The target was a bacterial polymerase nucleotidyl transferase domain-containing protein.

Target sequence: MDRPDPITILRQSEHALRERGVLHAALFGSVARGDNHPGSDIDIMVEIDPDARITVFDYVELKEYISNLFEGPVDVVNRDGLKSYVAPAATADAVYAF

Starting antibody Fv, numbered sequentially along each chain: VH: QVQLQESGPGLVKPSETLSLTCTVSGFSIDEQLLHWVRQAPGKGLEWLGVILEGVGGEYNTPFTSRLTISVDTSKNQFSLKLSSVTAADTAVYYCARAHIRSFDHWGQGTLVTVSS VL: EIVLTQSPDFQSVTPKEKVTITCRASQSVSTFLHWYQQKPDQSPKLLIKHASTLQSGIPSRFSGSGSGTDFTLTINSLEAEDAATYYCQQSRRSSYTFGQGTKLEIK

A model of the two together, with the target as the first chain:
């Protein structure tokens, strides 16, 4: 039985992630480009809904939740709102789950 | 390599504001949970608070009225300000990074003495 | 607030002996308990995370066990460089808290 790819895992988790205050979630880095190697980190970008008013400790629980969705090392990056994603070239590398 | 280093005055007068800076390298400060912990001479460790850029901070309950933790991402630094200090605030102050929940990297610590 | 109580406060130990330090939490912290070593005039060093996971670079003579309220740090075959103060720390709930410490000295 083949394991789901990382984008599928993220998409299947959309409801749970939105309940934890995630507005958008994306893969980036080598896995998103398809040039990863065994042992590559799974790089995940989350955008926190400012209206969810999550605390730092809610964010800790969110990182732990995401890390447990995957086998292997996961790096979760927080971004400050949508402006961090509108840099001219930056959006070309991200693969959004939602 | 991940490094954290505290800097600031070693002597502060009572009733004034204690101000420290932690300079980090080897990681981006806006991506990680950043903590302050202190240790009075001969005593145990006391957690002061945490900050994450873009999300905010949380402070240990006794300090909520006196403590501010802030981030300067352009300098890869975060800071602590503790107002209205007394002799009870004399301690070694550490900055630390958490990997999710545990403090995997610590600064070397800096002693701050509150004395007239 | 979750109070962590360590036992013993102090122990004089002989090299090569097995040493056990306990940490009891006033309410359940699940497995969100971590152990640190602090040598004189040094910053703390993470030994064990999440109750039982050995931190990278820490000698295998160190081990941790427990969940809920009762936790143990074990040093199998103590070495002279293990003389230090040991702290447990919970990360289950804000505010994070530390135990009062256990000082080990070499006899």
């Amino acid at each position: 039985m083949d394991r789901p790819d990382p984008i599928t895992i993220l998409r299947q988790s959309e409801h749970a992630l939105r309940e934890r205050g995630v507005l958008h979630a994306a893969l980036f880095g080598s896995v998103a480009r398809g040039d990863n190697h065994p042992g590559s980190d799974i790089d995940i970008m989350v955008e926190i809904d400012p209206d969810a008013r999550i605390t730092v400790f809610d964010y800790v629980e969110l990182k732990e939740y995401i890390s447990n969705l995957f086998e292997g090392p996961v790096d979760v990056v927080n971004r400050d709102g949508l402006k961090s994603y509108v840099a001219p070239a930056a959006t070309a590398d991200a693969v959004y789950a939602f | 390599q991940v490094q954290l280093q505290e800097s600031g005055p070693g002597l502060v007068k009572p009733s004034e504001t204690l101000s420290l800076t932690c300079t980090v390298s080897g990681f981006s400060i806006d991506e990680q949970l950043l903590h302050w912990v202190r240790q009075a001479p001969g005593k145990g460790l006391e957690w002061l608070g945490v900050i994450l850029e873009g999300v905010g901070g949380e402070y240990n309950t006794p300090f909520t009225s006196r403590l501010t933790i802030s981030v300067d991402t352009s300098k890869n630094q975060f800071s602590l300000k503790l107002s209205s200090v007394t002799a009870a605030d004399t301690a070694v102050y550490y900055c630390a990074r958490a990997h999710i929940r545990s403090f995997d990297h610590w600064g070397q610590g800096t002693l701050v003495t509150v004395s007239s | 607030e979750i109070v962590l109580t360590q036992s013993p406060d102090f122990q004089s130990v002989t090299p090569k002996e097995k040493v056990t330090i306990t940490c009891r939490a006033s309410q359940s912290v699940s497995t969100f308990l971590h152990w640190y070593q602090q040598k004189p005039d040094q910053s703390p060093k993470l030994l064990i995370k999440h109750a039982s996971t050995l931190q990278s670079g820490i000698p295998s003579r160190f081990s941790g066990s427990g969940s809920g309220t009762d936790f143990t740090l074990t040093i199998n075959s103590l070495e002279a460089e293990d003389a230090a103060t040991y702290y447990c720390q919970q990360s289950r709930r804000s505010s994070y808290t530390f135990g009062q410490g256990t000082k080990l000295e070499i006899k």

All structures and changes in binding described here were predicted by computation, not observed in an experiment.

The first variant, light Ser94 to Met, was predicted to bind more weakly than the starting design. The serine, in CDR-L3, had rested against target Phe57, whereas the methionine variant could not be placed on the target with confidence. The longer side chain may have lacked room beside the aromatic ring. The starting design remained the incumbent.

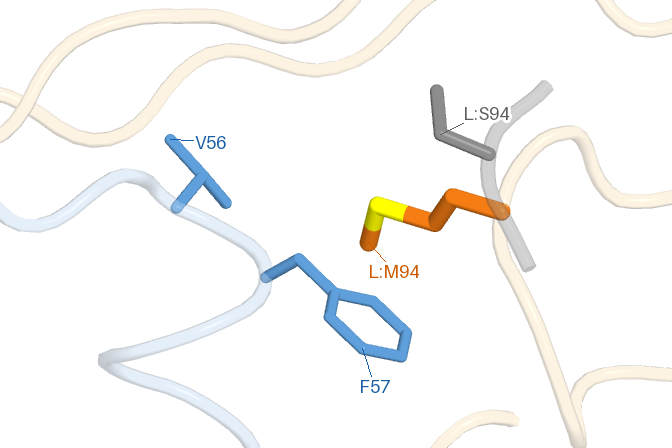
Light Ser94 to Met beside target Val56 and Phe57, with the old side chain in gray, the new one in orange and target residues in blue. Only one of the repeated predictions is pictured each time, with dashes for its possible hydrogen bonds; some don't hold up in repeat predictions, and the text doesn't count them.

Heavy Glu31 to Asn, in CDR-H1, was favored by the calculation and became the incumbent. The glutamate had lain against target Val77. Asparagine kept that contact, added one with target Asn78 and formed a hydrogen bond to its backbone. Elsewhere, heavy Asp30 met target Lys83, and heavy Thr73 made a backbone hydrogen bond to the same lysine. A short, neutral amide that can donate a hydrogen bond probably suited the backbone around target Asn78 better than a carboxylate.

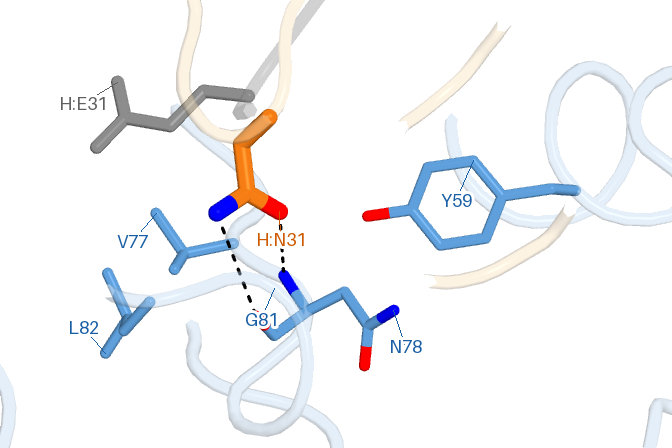
Heavy Glu31 to Asn, with target Tyr59, Val77, Asn78, Gly81 and Leu82.

With light Ser94 to Ile, the modelled interface deteriorated sharply. The serine's contact with target Phe57 gave way to a complex too uncertain to interpret. Since both flexible methionine and branched isoleucine had fared poorly, small size or polarity seemed to matter more here than added hydrophobic surface.

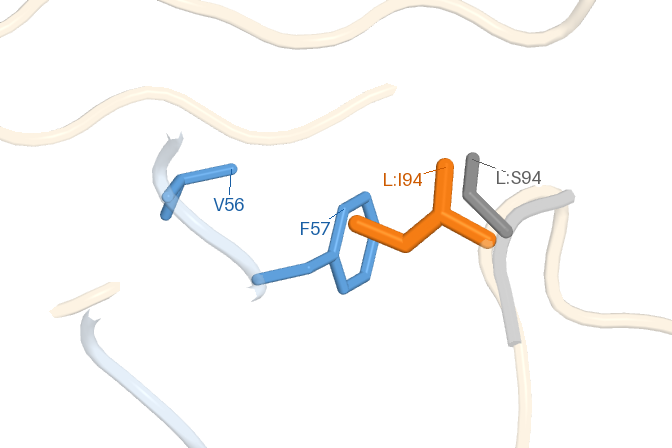
Light Ser94 to Ile, overlaid on the incumbent's pose near target Val56 and Phe57.

Heavy Leu33 to Asn was predicted to bind far worse. This CDR-H1 leucine had covered Val60 on a target helix, and no reliable binding geometry emerged without it. Asparagine is not much smaller than leucine, but burying its amide against a valine would plausibly cost hydration with no hydrogen bond in return.

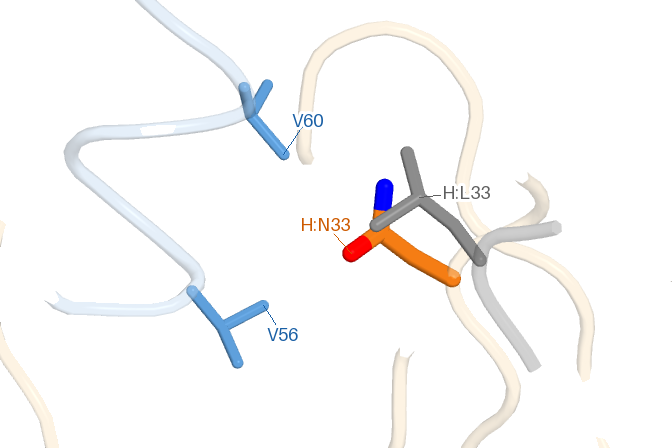
Heavy Leu33 to Asn, shown with target Val56 and Val60.

The calculation strongly disfavored heavy Glu58 to Tyr, in CDR-H2. The glutamate had lain alongside target Phe57. Although an aromatic ring can be a good partner for phenylalanine, the variant settled into no trustworthy arrangement, so its contacts could not explain the loss.

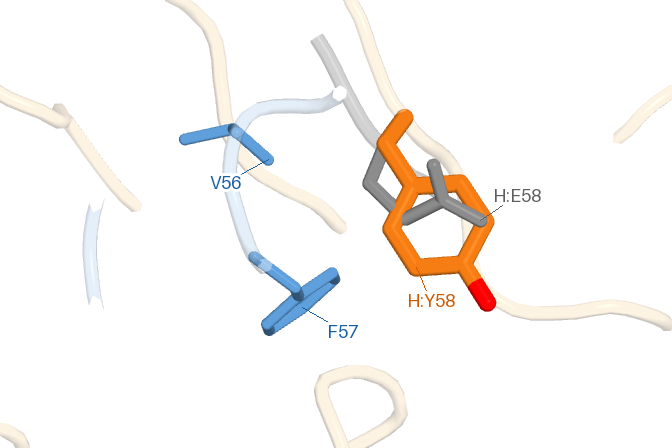
Heavy Glu58 to Tyr, superimposed on the incumbent's pose beside target Val56 and Phe57.

Light Tyr96 to Trp left predicted binding essentially unchanged. Either ring at this CDR-L3 position pressed against target Phe57, suggesting that the site tolerated a larger aromatic group. Light Arg93 also gained salt bridges to target Asp58 and Glu61, with no net benefit, perhaps because ion pairs often do little more than repay the cost of shedding water. Tyrosine was retained.

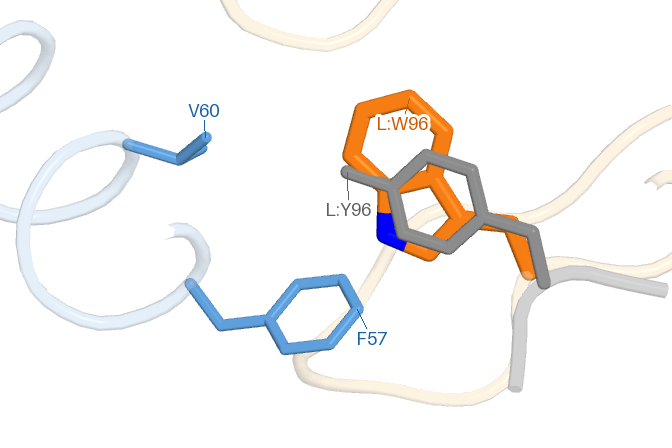
Light Tyr96 to Trp, with target Phe57 and Val60.

Heavy Leu33 to Gly was predicted to diminish binding greatly. The mutation removed the side chain that had met target Val60 and left the antibody's placement in doubt. Glycine may also have loosened the backbone, but the simplest explanation shared with the asparagine variant was the loss of a hydrophobic partner for the valine.

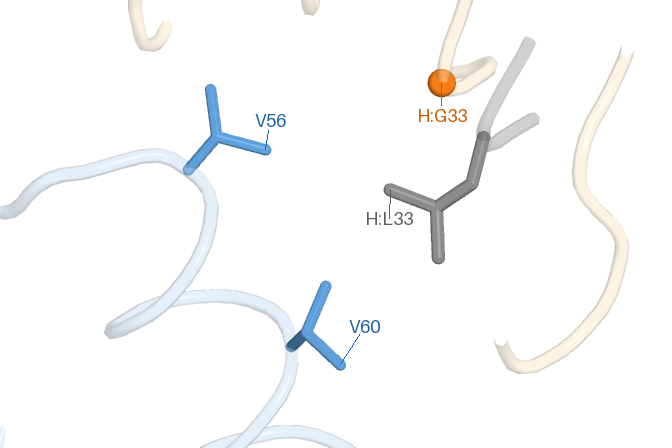
Heavy Leu33 to Gly, near target Val56 and Val60.

Heavy Gly54 to Asn, in CDR-H2, was neither favored nor disfavored by the calculation. Glycine had only grazed target Asn78, while asparagine formed a hydrogen bond to the backbone of target Asp80. However, the bond between heavy Thr73 and target Lys83 disappeared. Gain and loss may have cancelled, and the incumbent stood.

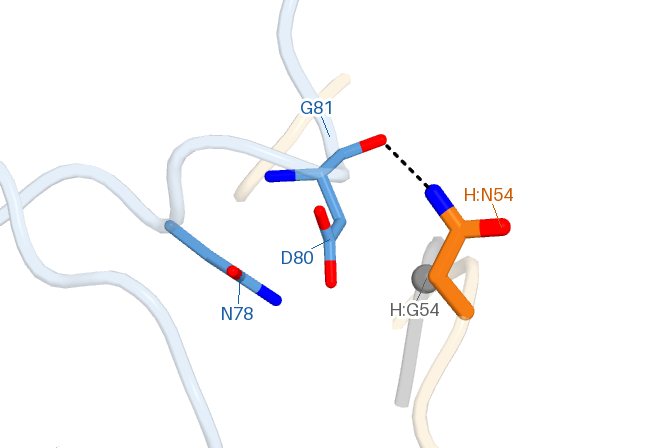
Heavy Gly54 to Asn, with target Asn78, Asp80 and Gly81.

The variant carrying heavy Asp30 to Tyr was predicted to bind about as well as the incumbent. This CDR-H1 position exchanged its contact with target Lys83 for contacts with target Gly81 and Tyr85, and heavy Thr73 again lost its hydrogen bond to the lysine. The ring appeared to relocate interactions without adding to their worth, and it was not kept.

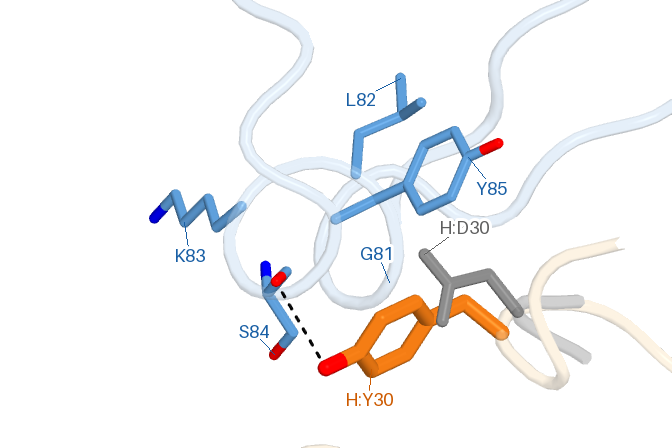
Heavy Asp30 to Tyr, alongside the target segment from Gly81 to Tyr85.

Heavy Glu58 to Arg made the modelled interface deteriorate severely. Glutamate had touched target Phe57, but with arginine the complex was poorly defined. Greater length or reversed charge could have contributed, although charge reversal could not account for the similar result with neutral tyrosine.

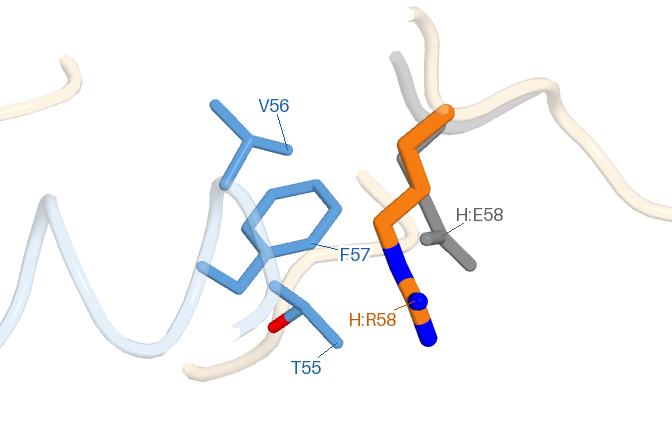
Heavy Glu58 to Arg, laid over the incumbent's pose with target Thr55, Val56 and Phe57.

For heavy Asp30 to Trp, predicted binding held roughly level. The indole lay against target Val77 and Leu82, replacing the aspartate's contact with target Lys83, and the hydrogen bond from heavy Thr73 was lost once more. Both aromatic replacements thus seemed to buy new packing at the expense of interactions with the lysine. Aspartate stayed.

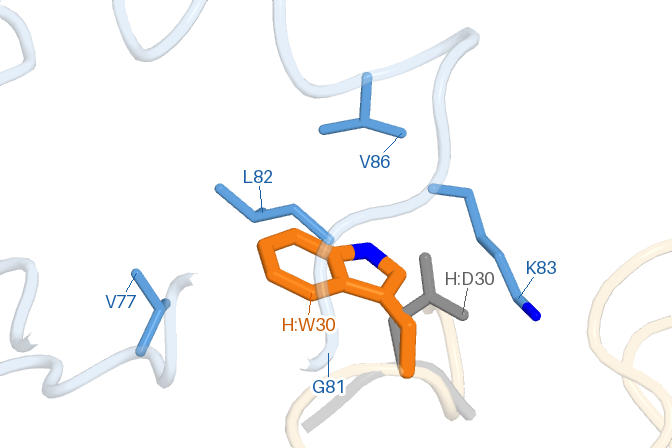
Heavy Asp30 to Trp, among target Val77, Gly81, Leu82, Lys83 and Val86.

Heavy Asn31 to Arg was disfavored by the calculation. Asparagine had fitted against target Val77 and Asn78 and bonded to the latter's backbone, while the arginine variant yielded no dependable structure of the complex. Arginine can also donate hydrogen bonds, so the advantage of asparagine over both it and glutamate probably lay in being compact and uncharged.

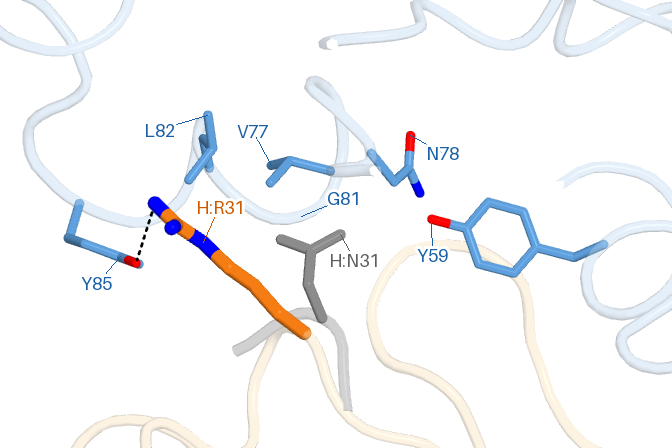
Heavy Asn31 to Arg, with target Tyr59, Val77, Asn78, Gly81, Leu82 and Tyr85.

Heavy Glu58 to Ile was predicted to bind much more weakly. No credible binding mode replaced the one in which glutamate bordered target Phe57. Aromatic, basic and aliphatic substitutes had now all been costly, which implied a need for glutamate's charge or shape, though the contact with phenylalanine did not reveal why.

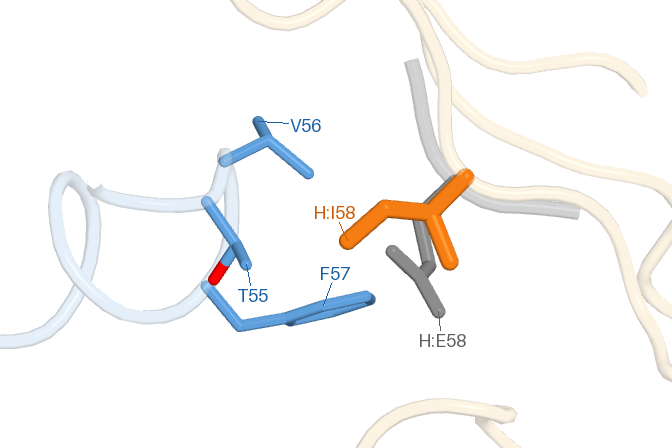
Heavy Glu58 to Ile, overlaid on the incumbent's pose by target Thr55, Val56 and Phe57.

Light His50 to Tyr, in CDR-L2, was predicted to boost binding and was carried forward. Histidine had scarcely reached target Glu64, whereas tyrosine formed a hydrogen bond to it. The longer side chain presumably brought a hydroxyl within range of the carboxylate, adding a partner for a residue that heavy Arg101 had held in a salt bridge from the start.

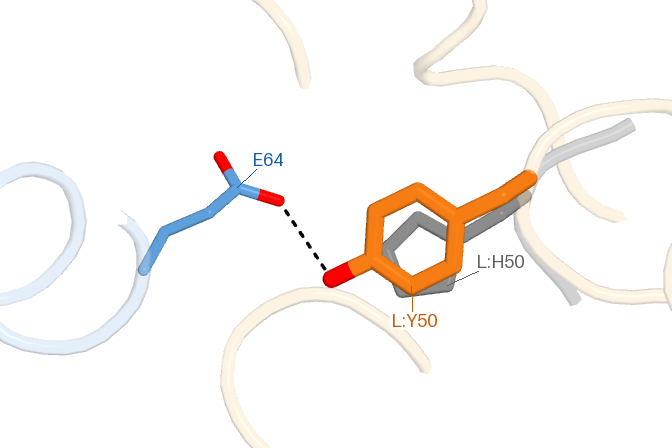
Light His50 to Tyr, beside target Glu64.

The modelled interface deteriorated with heavy Val55 to Gln, in CDR-H2. Glutamine preserved the valine's contact with target Val56, and heavy Val50 even gained one with target Phe57, so no lost contact explained the result. A flexible, polar side chain was perhaps a poorer neighbor for the target valine than a compact hydrocarbon.

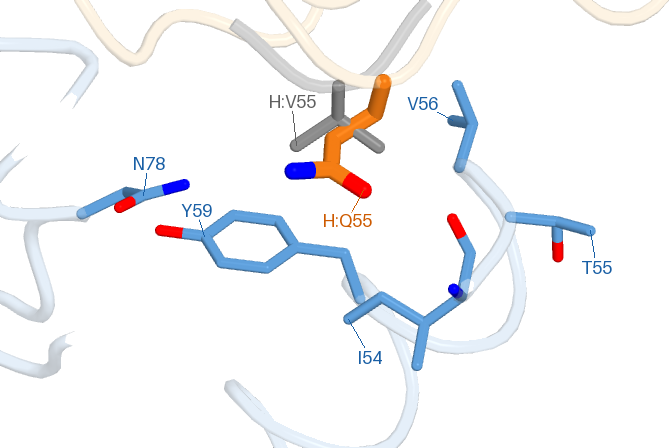
Heavy Val55 to Gln, with target Ile54, Thr55, Val56, Tyr59 and Asn78.

Light Phe32 to Leu, in CDR-L1, made little difference to predicted binding. The phenyl ring had leaned on target Glu64, which leucine only brushed, while heavy Glu58 picked up a contact with target Thr55. Either the ring contributed little or the new contact compensated for it. The incumbent kept phenylalanine.

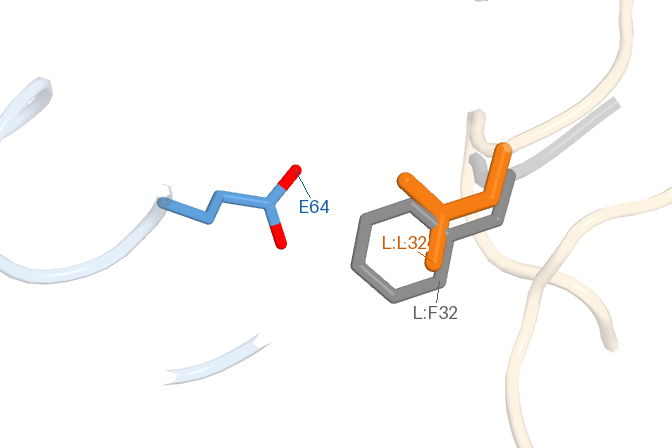
Light Phe32 to Leu, next to target Glu64.

Light Tyr96 to Met was heavily disfavored by the calculation. Tyrosine had sat against target Phe57, and with methionine the antibody found no well-defined position on the target. Because tryptophan had been tolerated here, the site appeared to require a broad, rigid aromatic face, for which a flexible hydrophobic chain was no substitute.

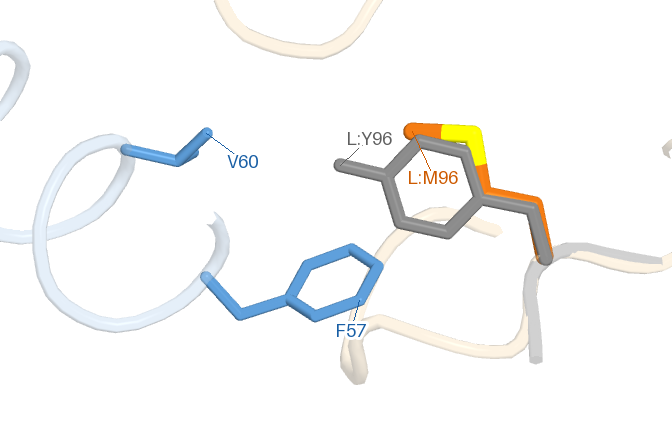
Light Tyr96 to Met, superimposed on the incumbent's pose near target Phe57 and Val60.

Heavy Leu52 to Asp, in CDR-H2, was predicted to bind more tightly and replaced the incumbent. Both side chains sat against target Tyr59, and the gains came nearby: heavy Leu33 reached target Lys63, and heavy Val55 met target Ile54 and Tyr59. No salt bridge or hydrogen bond joined the aspartate to the target, so the benefit may have come from a smaller residue letting its neighbors settle closer.

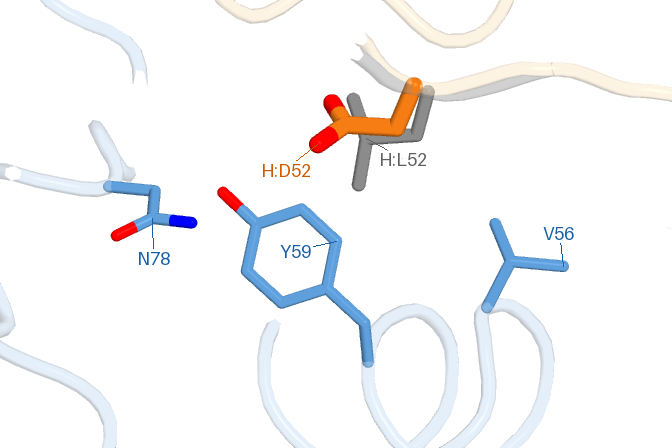
Heavy Leu52 to Asp, with target Val56, Tyr59 and Asn78.

This variant was the best of the series. It carried three mutations from the starting design: heavy Glu31 to Asn, light His50 to Tyr and heavy Leu52 to Asp. It was predicted to bind far better than the starting antibody, and its interface was modelled with moderate confidence.

Final antibody Fv: VH: QVQLQESGPGLVKPSETLSLTCTVSGFSIDNQLLHWVRQAPGKGLEWLGVIDEGVGGEYNTPFTSRLTISVDTSKNQFSLKLSSVTAADTAVYYCARAHIRSFDHWGQGTLVTVSS VL: EIVLTQSPDFQSVTPKEKVTITCRASQSVSTFLHWYQQKPDQSPKLLIKYASTLQSGIPSRFSGSGSGTDFTLTINSLEAEDAATYYCQQSRRSSYTFGQGTKLEIK

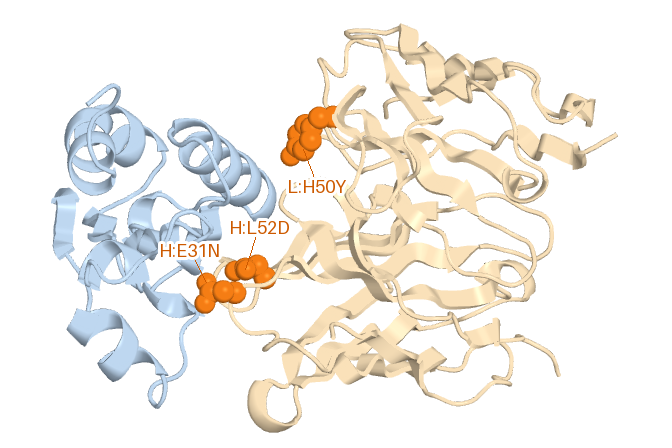
The whole final complex, with the target in pale blue, the antibody in pale orange, and the side chains of heavy Asn31, heavy Asp52 and light Tyr50 as orange spheres.

Taken together, the predictions favored a binder that covered the hydrophobic face formed by the target's helical residues Val56, Phe57, Tyr59 and Val60. Around target Phe57, they called for an aromatic ring at light 96, a small serine at light 94 and glutamate at heavy 58, although the contacts left that last preference unexplained. Target Val60 was best met by leucine at heavy 33, and target Val56 by a compact valine at heavy 55. Beside target Tyr59, aspartate at heavy 52 was preferred to the larger leucine, so not every neighbor of this face had to be hydrophobic. Heavy Trp47 and Val50 also lay on it, but neither was varied.

Beyond that face, the calculation rewarded polar groups of the right reach. A short, neutral amide at heavy 31 bonded to the backbone of target Asn78, and a tyrosine at light 50 bonded to target Glu64. Heavy Ile100 and Arg101 engaged that same glutamate, and heavy Glu53 formed a salt bridge with target Lys83 in the final model, though the worth of these residues was not tested. Heavy 30, heavy 54 and light 32 accepted the replacements tried with little predicted effect.

The predictions argued against larger hydrophobic residues at light 94, loss of the ring at light 96, a polar or absent side chain at heavy 33, long charged residues at heavy 31, glutamine at heavy 55 and every substitute tried for heavy Glu58. They also gave no net reward for new contacts from heavy 30 or 54 that came at the cost of the hydrogen bond between heavy Thr73 and target Lys83.